The target is an Arm DNA-binding domain-containing protein from Chitinophagaceae, or possibly one domain of it. The site combines strands, a helical face and nearby loops.

Target sequence: MCKCSKIRRDGTSLIFIQYCYTSDKRTLLNTEVAIPPAYWKRSRIAANLPEIFGDPEALNKRLKAMLRIVEDIISHAVQKKIIDLLTFVKGTFKPDVGEKML

The binder is a 118-residue nanobody, numbered sequentially rather than by an antibody scheme.

Starting sequence: QVQLQESGGGLVQAGGSLRLSCAASGSIDDFDANGWYRQAPGKEREFVAAIYSRGVTQYADSVKGRFTISRDNAKNTVYLQMNSLKPEDTAVYYCAVIPMFLGEPDYWGQGTQVTVSS

Backbone model:
């Protein structure tokens, strides 16, 4: 399965979380974080990300927080015996996990 | 790069039990989903069970109450305990590591045959 997102005009690609129920059925959750693909290292943004794209430590912290939220949604849906988990997770996830600069 | 090796498959009588193991070589990310899938001849591969990084589990309806997925993070190994096996459980069982972020490859084992005789 190809998992690449499109490269935007500024050379960045959006990072998506995927929730997969079967090998062919999955839903994509837009994190609203975008970086050049060359700085994506398996599951994290590389420490040498150019400053114009953001702070890699802060961005990685946001991404990890979003993953924990997704797992909490899955845990809740399983506990409540939600029938269509893909639709429920997609509809419940809020990409506005925005980080306030501190 | 992750490589997965299944073991524990075999021939068993209906009503019996098997425990499948999936040992991973290489680094598994803390947020990768681990799962088991199966494919019977002439059928599409189907979901069996998943375990997420915080221990949440999910099962296909056809195996709920009979199968248990677990993970030993220290051994980098995922297990599928299969109890009360039925002939319809006969399939090749694959373990998988499916990254939670899009753009990373899915990792699959080679499969292990489970055959449940009547």

Every structure and binding effect described here is computed, not measured. Each step mutates the current lead, the best design so far.

## Step 1: S53N

Binder Ser53, in CDR2, hydrogen-bonds to target Glu71. The binder bearing S53N is predicted to perform like the starting design, which remains the lead. Asn53 reaches Glu71 through its backbone, suggesting that the serine hydroxyl is dispensable.

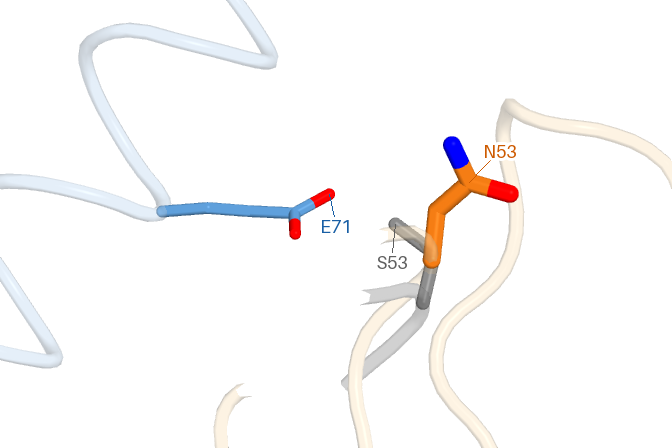
S53N beside target Glu71, with the old side chain gray, the new one orange and target residues blue. Here and below, any dashes link polar atoms that lie close in one sampled model; a bond that most other predictions lack is treated as absent in the text.

## Step 2: V56G/L102P/E104G

Binder Val56 rests against target Ile74 and Ser75. In CDR3, Leu102 pairs its backbone with target Phe16, and Glu104 hydrogen-bonds to target Trp40 and Arg42. The triple mutant looks like a large setback in the prediction. No reliable pose emerges, and the blame cannot be divided among the mutations.

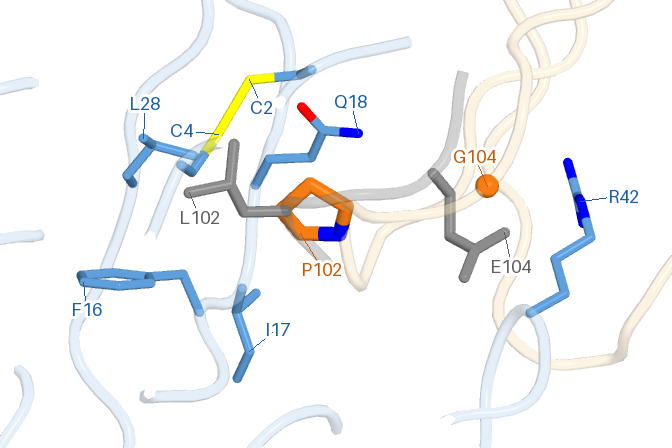
L102P/E104G with target Phe16, Gln18, Leu28 and Arg42.

## Step 3: S27G

Binder Ser27, in CDR1, only grazes target Arg42. After S27G, the modelled interface is about as stable as before, and the lead stays. Gly27 makes no lasting contact, so there was probably little to lose.

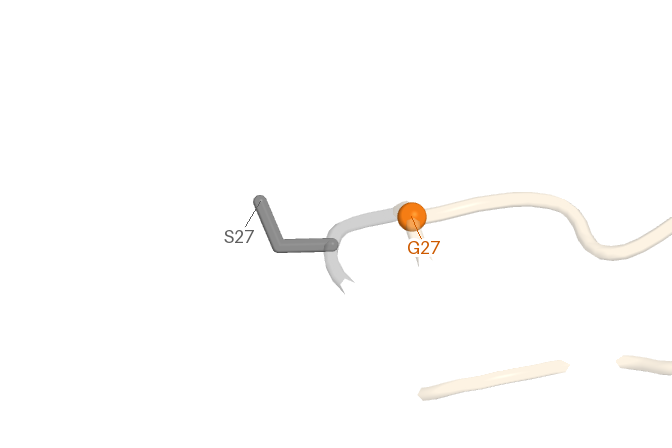
S27G, with no target residue near enough to draw.

## Step 4: F101K

Binder Phe101 nestles among target Ile15, Ile17, Trp40, Ser43, Leu63 and Leu67. F101K is predicted to impair binding severely. The variant has no dependable pose, probably because this largely hydrophobic pocket cannot compensate for burying a charge.

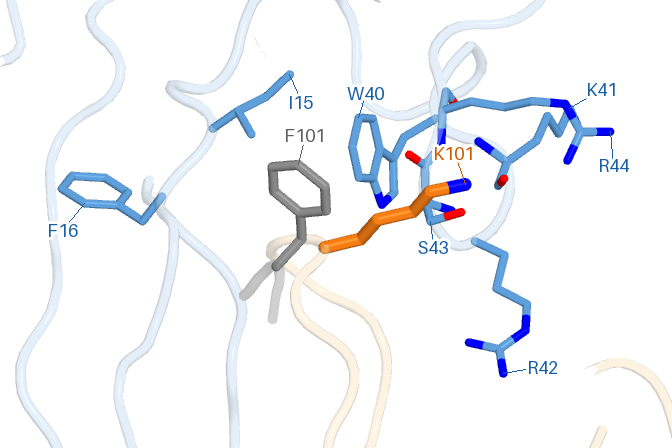
F101K laid onto the earlier pose, near target Ile15, Trp40 and Ser43.

## Step 5: L102P

Besides its backbone bond to target Phe16, binder Leu102 touches target Lys3, Phe16 and Leu28. With L102P alone, predicted binding strength shrinks. Pro102 lies against target Phe16, Ile17 and Gln18, but the backbone bond is gone. Proline lacks an amide hydrogen, which likely spoils pairing with this strand.

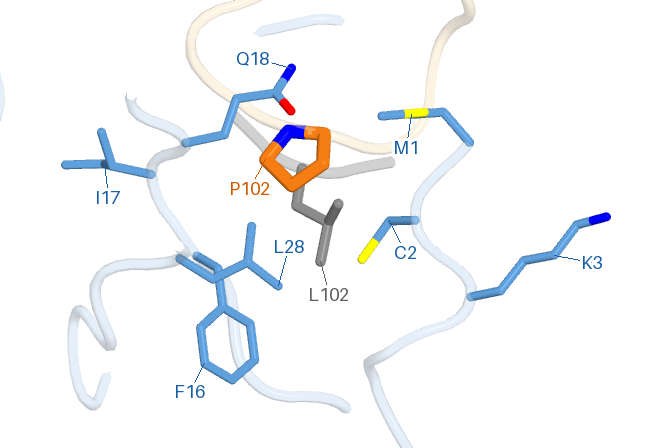
L102P with target Lys3, Phe16, Ile17, Gln18 and Leu28.

## Step 6: M100N

Binder Met100 pairs its backbone with target Gln18 and leans on Leu67. The M100N variant is expected to associate far less readily than the current lead. It finds no convincing pose. Short, polar asparagine probably cannot replace methionine's hydrophobic contact.

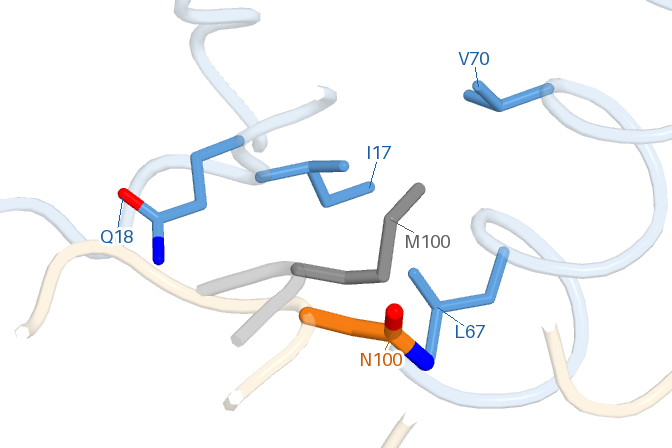
M100N with target Ile17, Gln18, Leu67 and Val70.

## Step 7: A33R

Binder Ala33, in CDR1, has no consistent contact with the target. The binder bearing A33R is predicted to outperform the current lead and replaces it. Arg33 hydrogen-bonds to the backbone of target Cys20 and Tyr21, apparently spanning a gap that alanine cannot. An unfavorable approach between binder Glu44 and target Asp24 also disappears in this model.

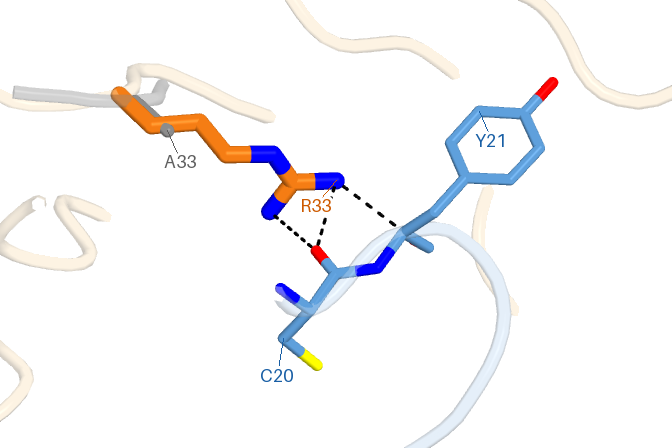
A33R with target Cys20 and Tyr21.

## Step 8: R54V/V56I/F101W

Binder Arg54 contacts target Arg68 and Glu71 and forms a salt bridge with Asp72. Binder Val56 touches target Ser75, while Phe101 fills its pocket. The modelled triple mutant looks much worse and has no trustworthy pose. Tryptophan may crowd the pocket, or the arginine may be missed, but these effects cannot be separated.

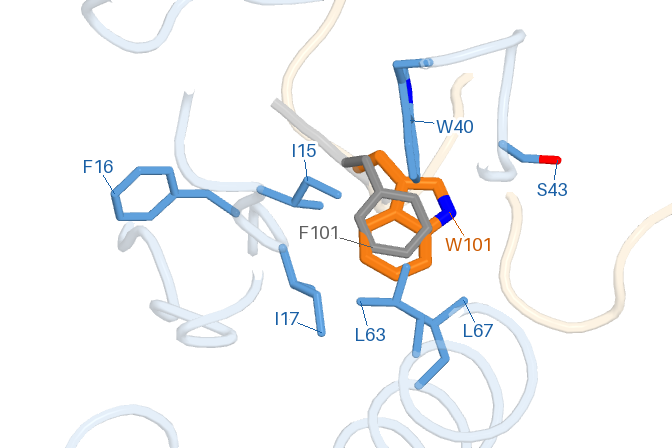
F101W with target Ile15, Ile17, Trp40, Leu63 and Leu67.

## Step 9: M100Y

Binder Met100 still engages target Gln18 and Leu67. After M100Y, the interface is predicted to be less stable. Tyr100 keeps both contacts and adds a hydrogen bond to target Glu71, while binder Phe101 loses a backbone bond to Gln18. A rigid ring may fit less comfortably than flexible methionine, despite the added bond.

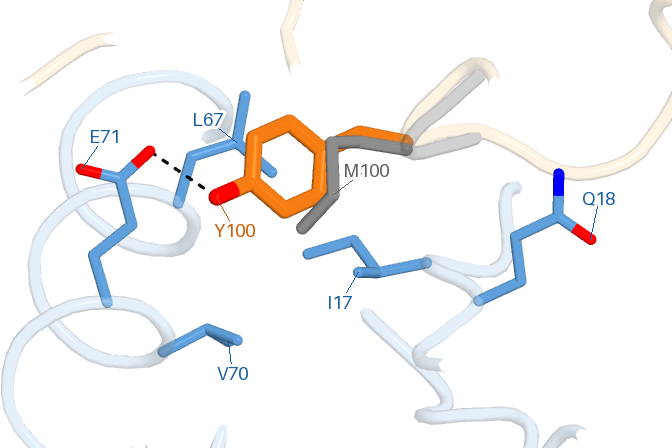
M100Y with target Gln18, Leu67 and Glu71.

## Step 10: D32S/Y52F/L102W

Binder Asp32 brushes target Ser43, Tyr52 sits against target Tyr19, Glu71 and Ile74, and Leu102 touches target Phe16 and Leu28. Introduced together, the mutations improve predicted binding, and all are carried forward.

Ser32 makes no persistent contact, and Phe52 keeps tyrosine's partners. Trp102 retains leucine's contacts, including the backbone bond, and extends onto target Lys3, Cys4, Ser5 and Gln18. Its broad ring is a plausible contributor, though no variant isolates it.

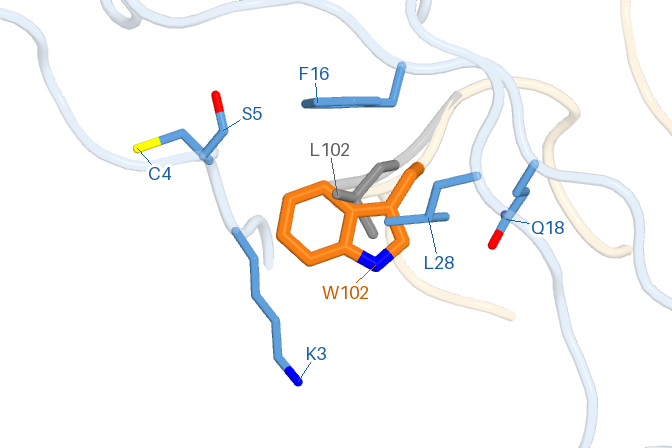
L102W with target Lys3, Cys4, Ser5, Phe16, Gln18 and Leu28.

## Step 11: W102P

Binder Trp102 now covers that wider patch while bonding to the backbone of target Phe16. For the W102P variant, computed binding strength falls sharply. Pro102 still touches target Cys4, Phe16, Gln18 and Leu28, but the backbone bond is lost, as is the one between binder Gly103 and target Lys3. As in step 5, proline seems to disrupt pairing.

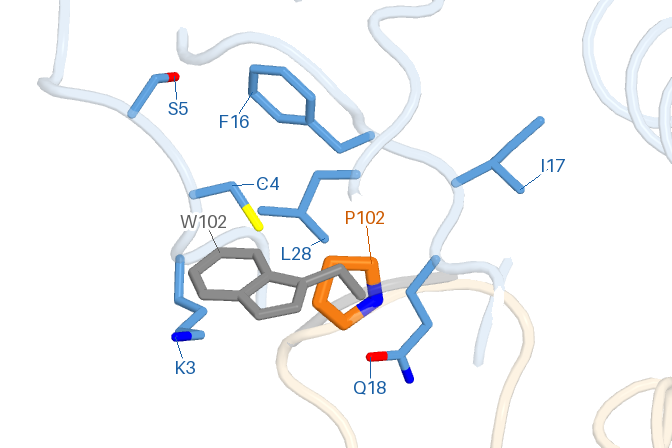
W102P with target Lys3, Cys4, Phe16, Gln18 and Leu28.

## Step 12: G103R

Binder Gly103 bonds backbone to backbone with target Lys3. The G103R variant is predicted to associate less readily than the current lead. Arg103 trades that bond for others to target Ser13 and Leu14 and rests on Trp40. Accommodating a side chain here may strain the loop.

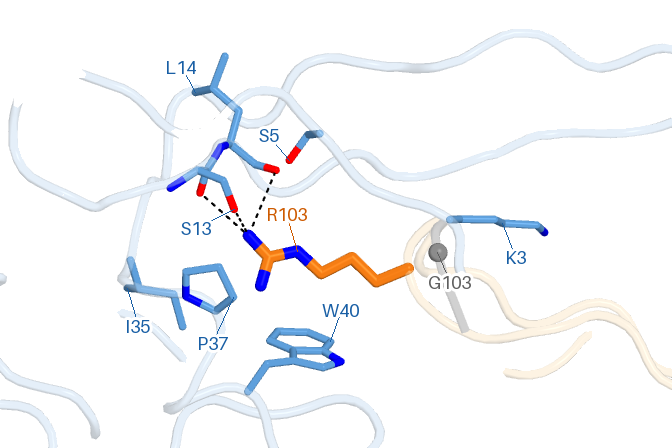
G103R with target Lys3, Ser13, Leu14 and Trp40.

## Step 13: D29G/R54S/G55Y

Binder Asp29 hydrogen-bonds to target Ser43, Arg54 engages target Arg68, Glu71 and Asp72, and Gly55 skims Glu71. The binder bearing all three mutations is predicted to fall far short of the current lead. The pose shifts, Gly29 and Ser54 lack stable contacts, and Tyr55 only just reaches target Ser75. Losing polar anchors in both CDR1 and CDR2 may be responsible.

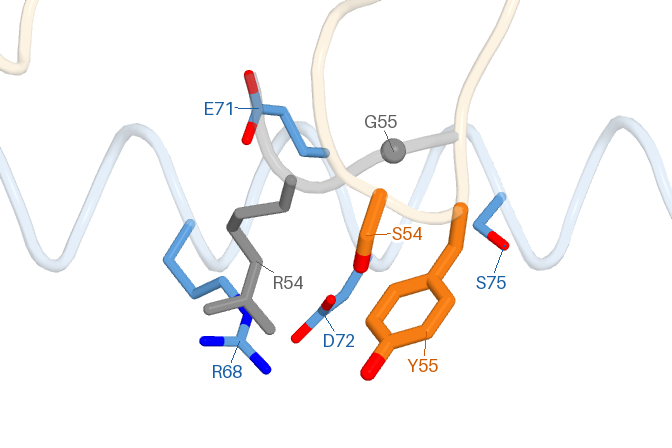
R54S/G55Y with target Arg68, Glu71, Asp72 and Ser75.

## Step 14: G103I

Binder Gly103 holds target Lys3 through its backbone alone. The G103I mutant looks like a step backward in the prediction. Ile103 keeps that bond and packs against target Cys2, Lys3, Cys4 and Trp40, although binder Arg54 loses its backbone bond to target Glu71. The contacts do not readily explain the decline. Together with step 12, it suggests that glycine's small size or flexibility matters.

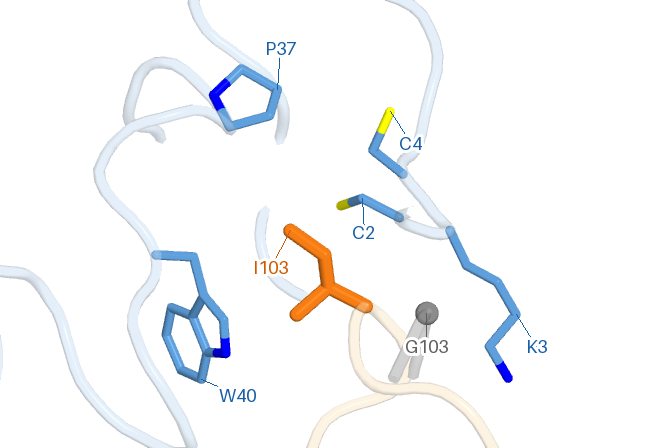
G103I with target Cys2, Lys3, Cys4 and Trp40.

## Step 15: R54D

Binder Arg54 lies against target Arg68 and Glu71 and pairs its charge with Asp72. R54D greatly impairs predicted binding. Asp54 keeps no regular contact, probably because it is too short and is repelled by the acidic Glu71 and Asp72.

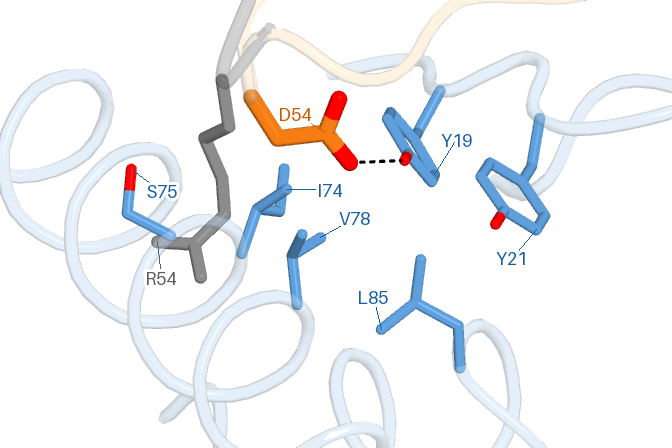
R54D with the old binder laid onto the new pose, showing target Tyr19, Tyr21, Ile74, Ser75 and Val78.

## Step 16: S53P

Binder Ser53 still hydrogen-bonds to target Glu71. For the S53P variant, predicted binding strength grows, making it the current lead. Pro53 scarcely meets Glu71, while binder Phe31 gains contact with target Ser43. These contacts explain little, but proline may hold CDR2 in a favorable shape that serine and asparagine do not enforce.

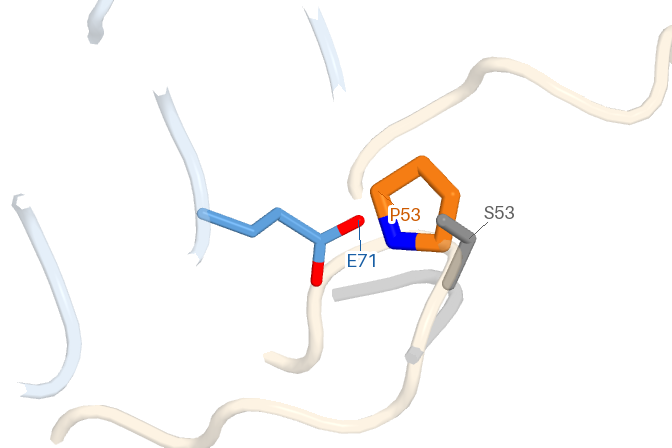
S53P beside target Glu71.

## What this target wants

The best design carries D32S/A33R/Y52F/S53P/L102W. It is predicted to bind far better than the starting design, and its interface is modelled with confidence.

Final sequence: QVQLQESGGGLVQAGGSLRLSCAASGSIDDFSRNGWYRQAPGKEREFVAAIFPRGVTQYADSVKGRFTISRDNAKNTVYLQMNSLKPEDTAVYYCAVIPMFWGEPDYWGQGTQVTVSS

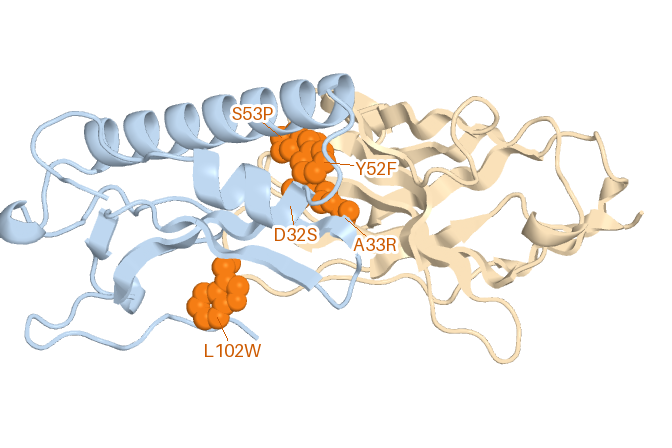
The final complex, with the target pale blue, the binder pale orange and side chains that differ from the start as orange spheres.

The predictions favor a binder whose CDR3 combines backbone pairing with hydrophobic packing. That means flexible, nonpolar Met100 against target Leu67, Phe101 in the hydrophobic pocket, a large residue such as Trp102 that can pair with target Phe16, and glycine at 103.

Elsewhere on the binder, they favor a long hydrogen-bond donor, Arg33, reaching the target backbone, and Arg54 beside the acidic part of the helix. Proline suits position 53, and the best design keeps an aromatic ring at 52.

They disfavor lysine at 101, asparagine or tyrosine at 100, proline at 102, bulky side chains at 103 and negative charge at 54. Extra contacts alone are a poor guide, since M100Y and G103I both add some yet weaken predicted binding.